Minibinder design against a UPF0033 domain protein

The starting design is a helical minibinder of 83 residues that rests mainly its first two helices against the target, a UPF0033 domain-containing protein from Alphaproteobacteria.

Target sequence: MKNKNSEPKYFLDITKEVCPITFVRVRLQIEKMSPNEILEVLLQGEEPMSSILSSVEELGHTILSVDLDPPSDKVSPPIYRALIKSQAKGKDN

Starting design: GSDIMKPIDRALDAVLELLTEEEVEEFLENFRGGDISTLRDMVDVLEYFKKILEEKAPEKNREAVRKAKKEIDRAIDELRRSR

Predicted complex (target, then binder):
């Protein structure tokens, strides 16, 4: 399946929150989504971004892209925009 | 690290056996107006969930409530260790 202009249906801005609440927010949103729907998430900081995205992948969802937002890293800590595609649930876990 | 993510994930699994995602989100938004910005706040949220589950769960769900409380306590312990 080629990505052909995947448009996110949902948006979370969690740049103001810290782990683990950021992970909780992302997980709750993704689990309400239908398969193949896309969530756009704003995350601040490389470590929170890496930790949350790794955890989301372990749950079985797909990371479509991660980009700086704005496109340069002039913001400190940098803000990342991640697109996450929900995978079909095999179970409620 | 992300070592706290697994205990939190397991606690959420257990809670979601008893509550919907919408119910959990609603509780988070009502807890201190949704201002959950520190690890201490997260511990307080987890204590709050234990109370809600104990008060609201039907009798038929008591084993699931015990499991959820156990997973929540584990997550609290890990949060307190992750300083």
């Amino acid at each position: 399946m080629k990505n052909k202009n995947s448009e996110p249906k949902y948006f979370l801005d969690i740049t103001k929150e810290v782990c683990p609440i950021t992970f909780v927010r992302v997980r709750l949103q993704i689990e309400k989504m239908s398969p193949n729907e896309i969530l756009e998430v704003l995350l601040q900081g490389e470590e929170p971004m890496s930790s949350i995205l790794s955890s989301v992948e372990e749950l079985g969802h797909t990371i479509l892209s991660v980009d700086l937002d704005p496109p340069s890293d002039k913001v400190s800590p940098p803000i990342y925009r991640a697109l996450i595609k929900s995978q079909a649930k095999g179970k409620d876990n | 690290g992300s070592d706290i993510m697994k205990p939190i994930d397991r606690a959420l699994d257990a809670v979601l056996e008893l509550l919907t995602e919408e119910e959990v989100e609603e509780f988070l938004e009502n807890f201190r107006g949704g201002d959950i910005s520190t690890l201490r706040d997260m511990v307080d949220v987890l204590e709050y969930f234990k109370k809600i589950l104990e008060e609201k769960a039907p009798e038929k769900n008591r084993e699931a409530v015990r499991k959820a409380k156990k997973e929540i306590d584990r997550a609290i312990d890990e949060l307190r260790r992750s300083r």

Helix 1 lies across target Cys19, Pro20, Phe23 and Val24 and forms salt bridges with target Arg27. Helix 2 meets target Leu28, Glu31 and Lys32, while binder Ile36, Met42 and Leu79 gather around target Pro20 and Ile21.

All structures are predictions, and each verdict on binding comes from computed interfaces, not measurement. Every swap is made in the parent, the best binder so far. Residues are the binder's unless assigned to the target.

Trial 1. Val24, which sits in helix 2 against target Leu28, changes to Thr. The variant is predicted to bind far more weakly, and the model finds no reliable placement for it. Threonine replaces a methyl with a hydroxyl, probably a poor match for a leucine neighbour.

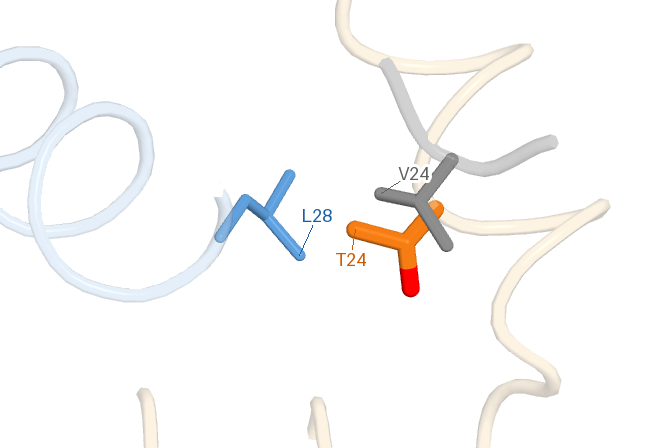
Val24 to Thr beside target Leu28, with the old side chain gray, the new one orange and target residues blue. These views use one predicted model apiece and draw its polar contacts as dashes; a bond that most other predictions lack is treated as absent in the text.

Trial 2. Helix 2 takes Glu21 to Asp, Glu25 to Gln and Leu28 to Phe. Glu21 touches target Leu28, Glu31 and Lys32; Glu25 touches target Leu28 and pairs with Lys32; binder Leu28 only grazes the target. The set underperforms in silico. Phe28 settles against target Ile21, Val24 and Arg25, but the salt bridge disappears and both other positions draw away from target Leu28, losses that may outweigh the gain.

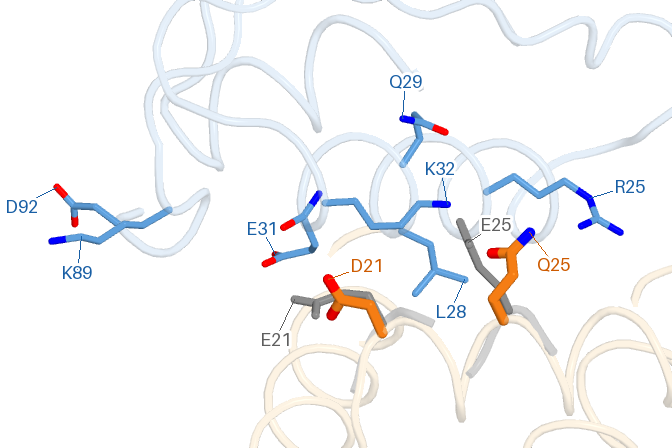
Glu21 to Asp and Glu25 to Gln near target Leu28, Glu31 and Lys32.

Trial 3. The swaps are Asp13 to Glu, Leu39 to Ile and Leu79 to Phe. Asp13 pairs with target Arg27, Leu39 brushes target Cys19 and Pro20, and Leu79 rests on that proline. Together they are predicted to destabilize the complex. The swapped positions keep similar contacts, but Asp9 loses a backbone hydrogen bond to target Arg27 and Glu21 leaves target Lys32, suggesting a less snug fit.

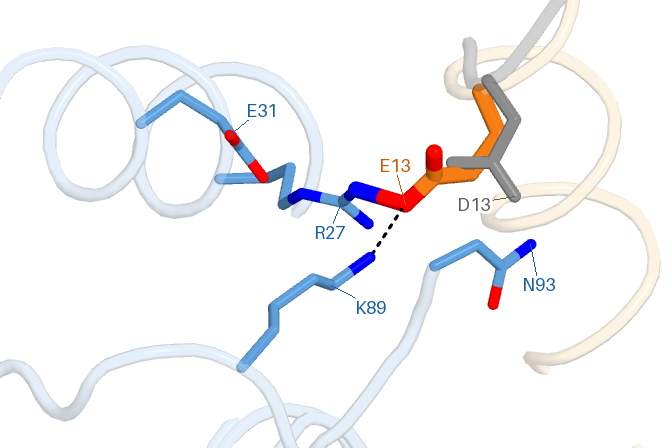
Asp13 to Glu near target Arg27 and Glu31.

Trial 4. Helix 1 takes Ser2 to Leu, Met5 to Ile and Asp9 to His. Ser2 skims target Ser51, Met5 lies on target Cys19 and Phe23, and Asp9 contacts target Phe23 and Arg27. This design is predicted to bind more tightly and becomes the parent. The binder shifts, bringing all three new residues onto target Ser51. His9 also touches target Phe23 and Ile52 and hydrogen-bonds to Ser55, while Lys6 and Arg10 reach target Ser54 and Glu58, respectively. Engaging this further target helix probably explains the gain, though no single swap can be credited.

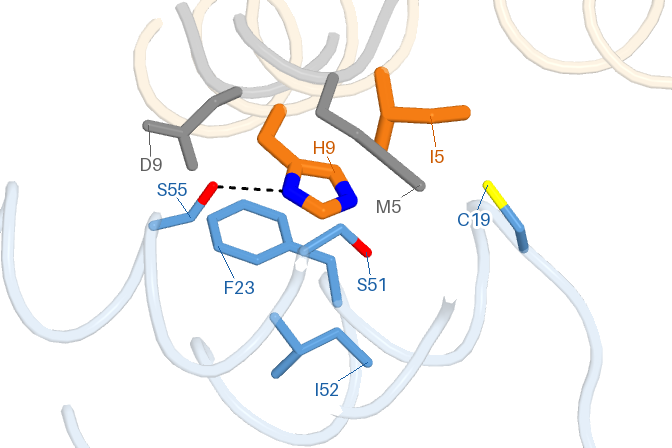
Asp9 to His and Met5 to Ile near target Cys19, Phe23, Ser51, Ile52 and Ser55, with the old binder laid onto the new pose.

Trial 5. Ile5, lying on target Cys19 and Ser51, and Arg10, paired with target Glu58, both change to Thr. Predicted binding is much weaker. Thr5 retains only the serine contact and Thr10 has no lasting partner, so lost packing and a lost salt bridge may both contribute.

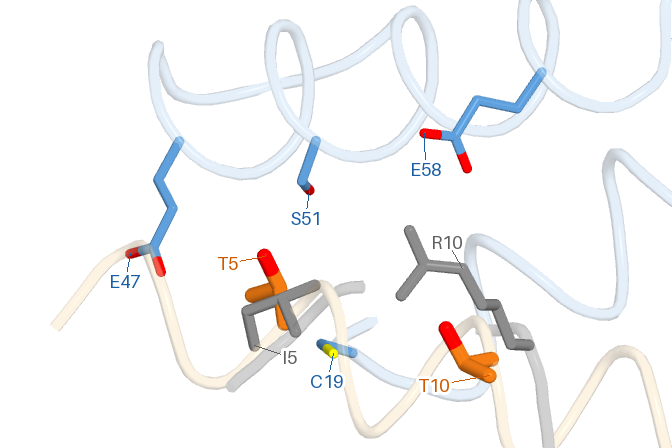
Ile5 to Thr and Arg10 to Thr with target Cys19, Ser51 and Glu58.

Trial 6. This trial combines Gly1 to Arg, Asp13 to Glu and Glu21 to Trp. Gly1 has no regular partner, Asp13 touches target Phe23 and pairs with Arg27, and Glu21 lies against target Lys32. The variant performs about equally in silico, and the parent stays. Arg1 reaches target Glu47, Glu13 keeps the salt bridge and trades target Phe23 for Leu59, and Trp21 stays on the lysine. Glu17 loses its pairing with target Arg27, so gains and losses may cancel.

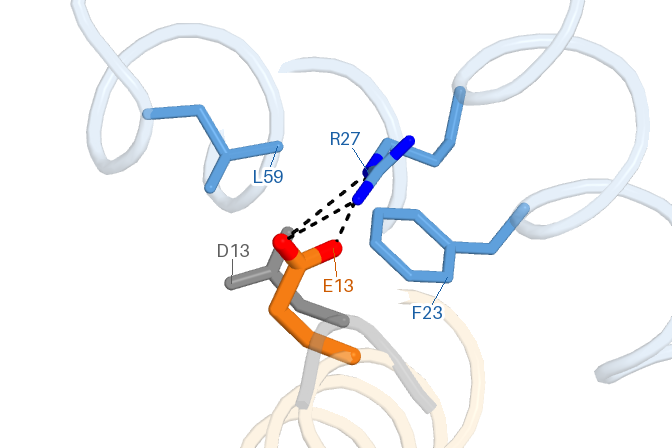
Asp13 to Glu among target Phe23, Arg27 and Leu59.

Trial 7. Leu16, against target Val24 and Arg27, changes to Ile, and Leu39, now clear of the target, to Pro. The pair is predicted to stabilize the complex and is carried forward. Ile16 keeps the same partners, Pro39 gains none, and Asp13 adds target Leu59. A subtle reseating of helix 1 is possible, but the contacts explain little.

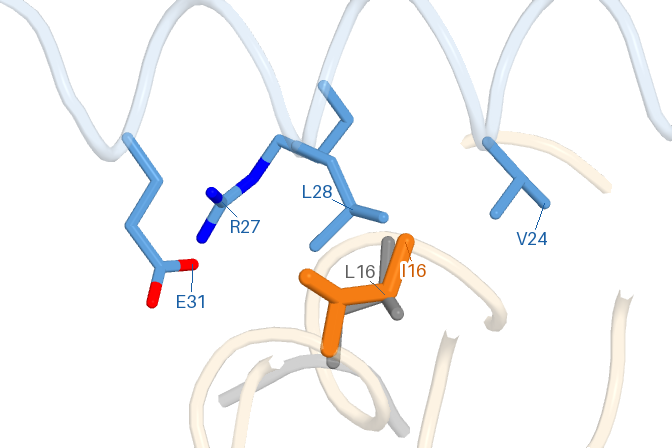
Leu16 to Ile beside target Val24 and Arg27.

Trial 8. The swaps are Ile5 to Glu and Ile36 to Val. Ile5 touches target Cys19 and Ser51, while Ile36, in a loop, covers target Val18, Pro20 and Ile21. Weaker binding is predicted. Glu5 hydrogen-bonds to target Ser51 but leaves Cys19 and sits near the like-charged Glu47. Val36 reaches only target Val18, and Leu2 loses its contact. Charge repulsion and thinner hydrophobic packing are both plausible causes.

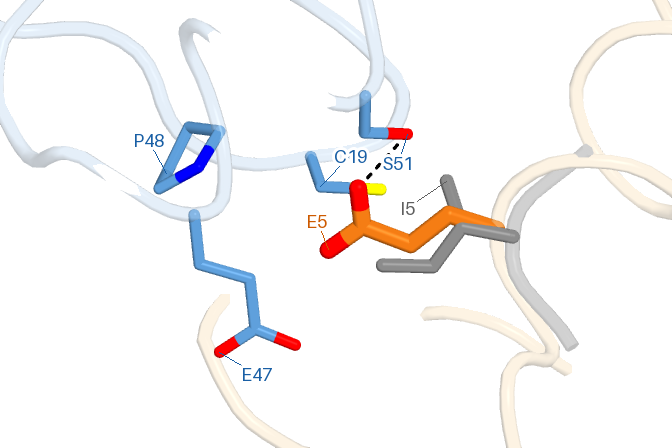
Ile5 to Glu near target Cys19, Glu47 and Ser51.

Trial 9. Helix 1 takes Lys6 to Arg, His9 to Phe and Glu17 to Asp. Lys6 hydrogen-bonds to target Ser54 and pairs with Glu58, His9 hydrogen-bonds to target Ser55, and Glu17 pairs with target Arg27. In silico, the combination underperforms. Both salt bridges survive and Phe9 adds target Cys19 and Pro20, but Leu2 slips off target Ser51 and both serine hydrogen bonds vanish, which may be the main cost.

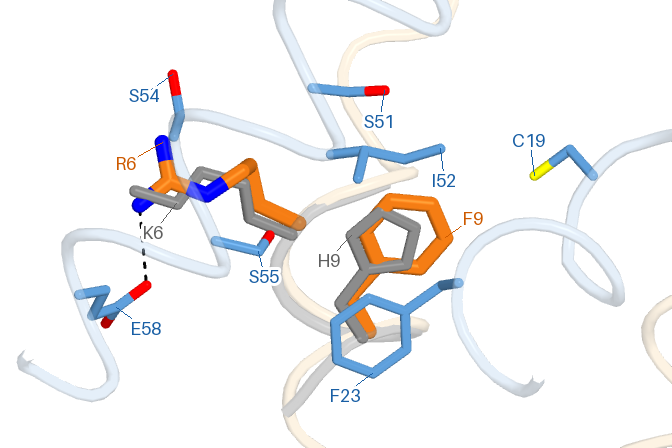
His9 to Phe and Lys6 to Arg near target Phe23, Ser54, Ser55 and Glu58.

Trial 10. Asp13 and Val45 both change to Ala. The aspartate touches target Phe23 and Leu59 and pairs with Arg27; the valine, in helix 3, rests on target Pro20. The swaps are predicted to destabilize the complex severely. Ala13 keeps only the phenylalanine contact, and Ala45 loses the proline, which Met42 now touches. The missing salt bridge and reduced packing could each be responsible.

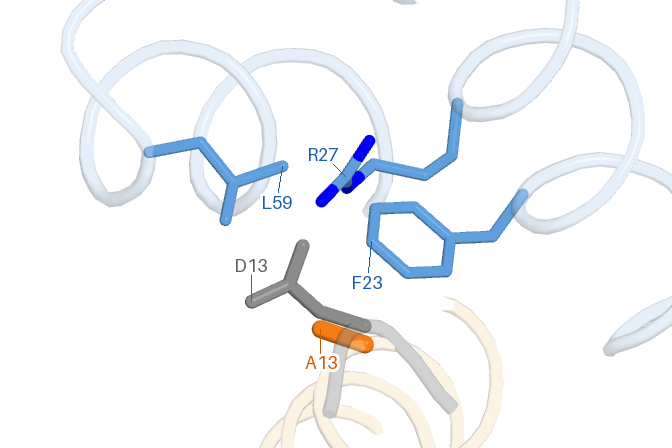
Asp13 to Ala with target Phe23, Arg27 and Leu59.

Trial 11. Arg83, the last residue, has no persistent target contact and changes to Gln. The variant outperforms the parent in silico and replaces it. Gln83 has no partner either; a positive charge is gone, but the contacts do not explain the gain.

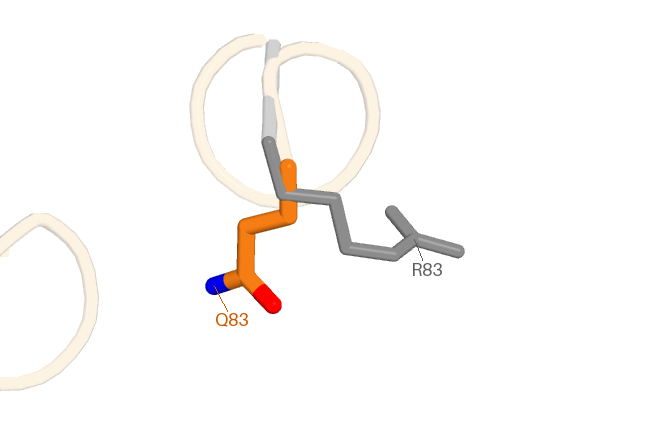
Arg83 to Gln, with no target residue close enough to draw.

Trial 12. Val24 to Thr is tried in the current parent, where the valine still touches target Leu28. It is predicted to bind more weakly. Thr24 keeps the contact, so, in line with trial 1, polarity is a likelier problem than reach.

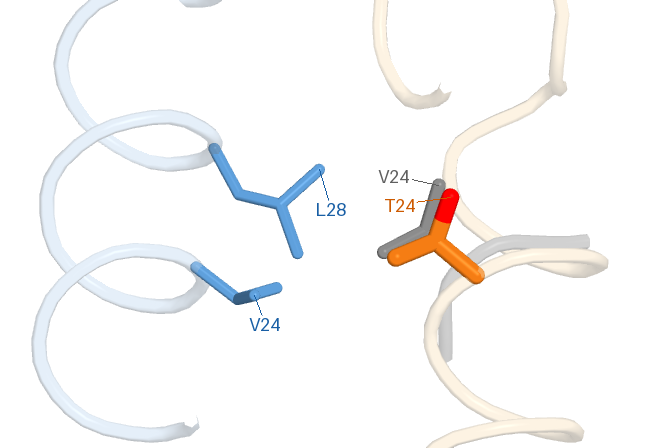
Val24 to Thr near target Val24 and Leu28.

Trial 13. Tyr48, in helix 3 with no consistent target partner, changes to His. Predicted binding is essentially unchanged, and the swap is not kept. His48 also stays off the target, which may explain the tolerance, although Phe27 loses touch with target Ile21.

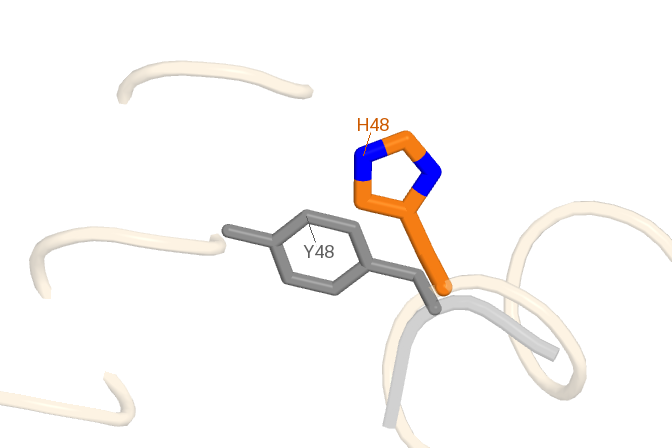
Tyr48 to His, with no target residue near enough to show.

Trial 14. Glu25, now only brushing target Arg25 and Leu28, changes to Gln. Computed stability stays about level, so the parent is retained. Gln25 just grazes the leucine. With the original salt bridge already gone, the charge here seems dispensable.

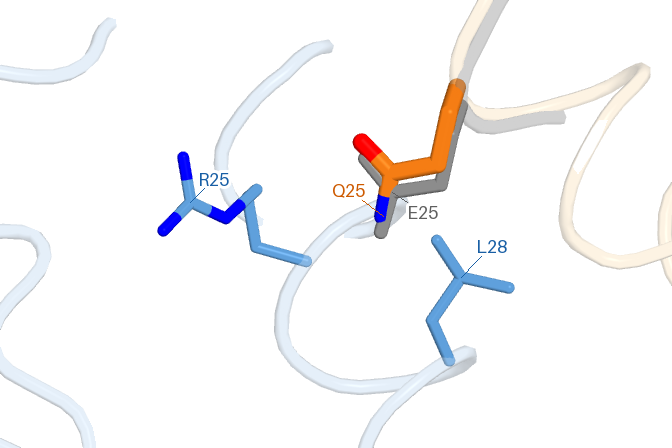
Glu25 to Gln beside target Arg25 and Leu28.

Trial 15. Lys6, which hydrogen-bonds to target Ser54 and pairs with Glu58, changes to Tyr. The swap is predicted to destabilize the complex. Tyr6 lies on target Ser51 and Ser54 but makes neither polar interaction, and Leu2 loses its contact. Ring packing appears a poor substitute for the lysine's amine.

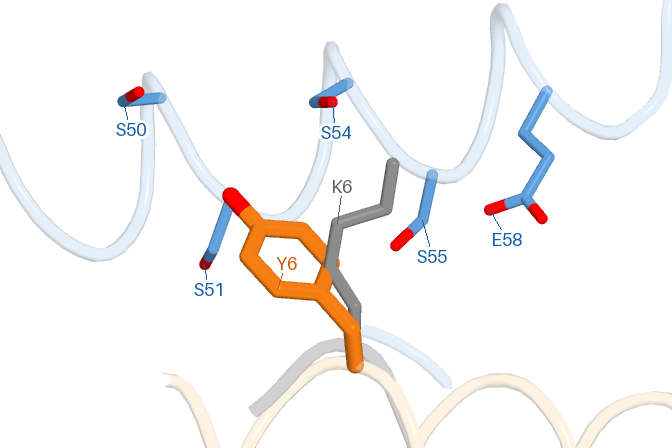
Lys6 to Tyr near target Ser51, Ser54 and Glu58.

Trial 16. His9 to Phe is tested alone. The histidine sits among target Phe23, Ser51, Ile52 and Ser55, hydrogen-bonding to the last. This variant underperforms in silico. Phe9 again adds target Cys19 and Pro20 but cannot make the hydrogen bond, and Lys6 packs less closely against target Ser54. The polar ring seems worth more than extra hydrophobic contact.

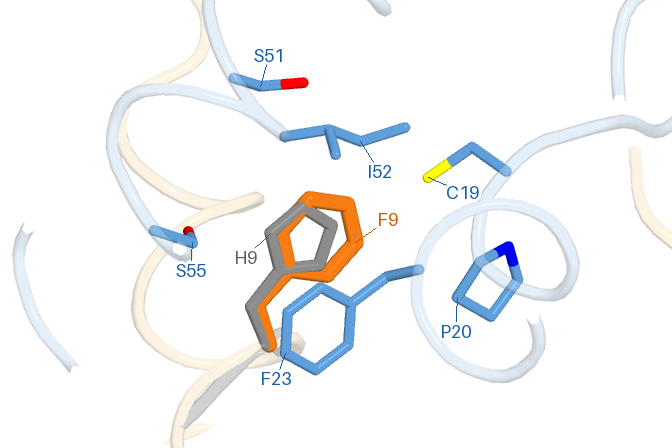
His9 to Phe among target Cys19, Pro20, Phe23, Ser51, Ile52 and Ser55.

The best design is the one from trial 11, carrying Leu2, Ile5, His9, Ile16, Pro39 and Gln83. It is predicted to bind far more tightly than the start, with a confidently modelled interface.

Final design: GLDIIKPIHRALDAVIELLTEEEVEEFLENFRGGDISTPRDMVDVLEYFKKILEEKAPEKNREAVRKAKKEIDRAIDELRRSQ

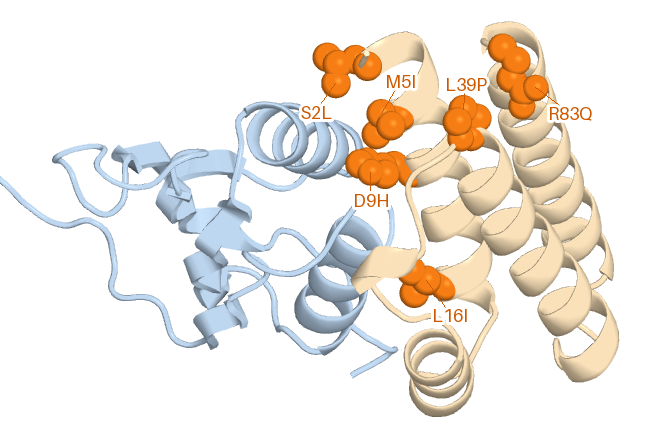
The final complex, with the target pale blue, the binder pale orange and side chains that differ from the start as orange spheres.

The predictions favor hydrophobic cover over target Cys19, Pro20, Ile21, Phe23 and Val24, supplied by Ile5, Ile8, Leu12, Ile16, Phe27, Leu28, Ile36 and Met42, with nonpolar Val24 against target Leu28. Along the target's serine-rich helix they favor Leu2 on Ser51, hydrogen bonds from His9 to Ser55 and Lys6 to Ser54, and positive side chains at binder positions 6 and 10 facing Glu58. Acidic residues at binder positions 13 and 17 complement target Arg27.

Single swaps argue against Thr24, Tyr6 and Phe9 in the binder. Combined swaps suggest, less firmly, avoiding a polar or acidic residue at position 5 and smaller side chains at 10, 13, 36 and 45. Extra contacts are not favored here when they cost a well-placed hydrogen bond or salt bridge.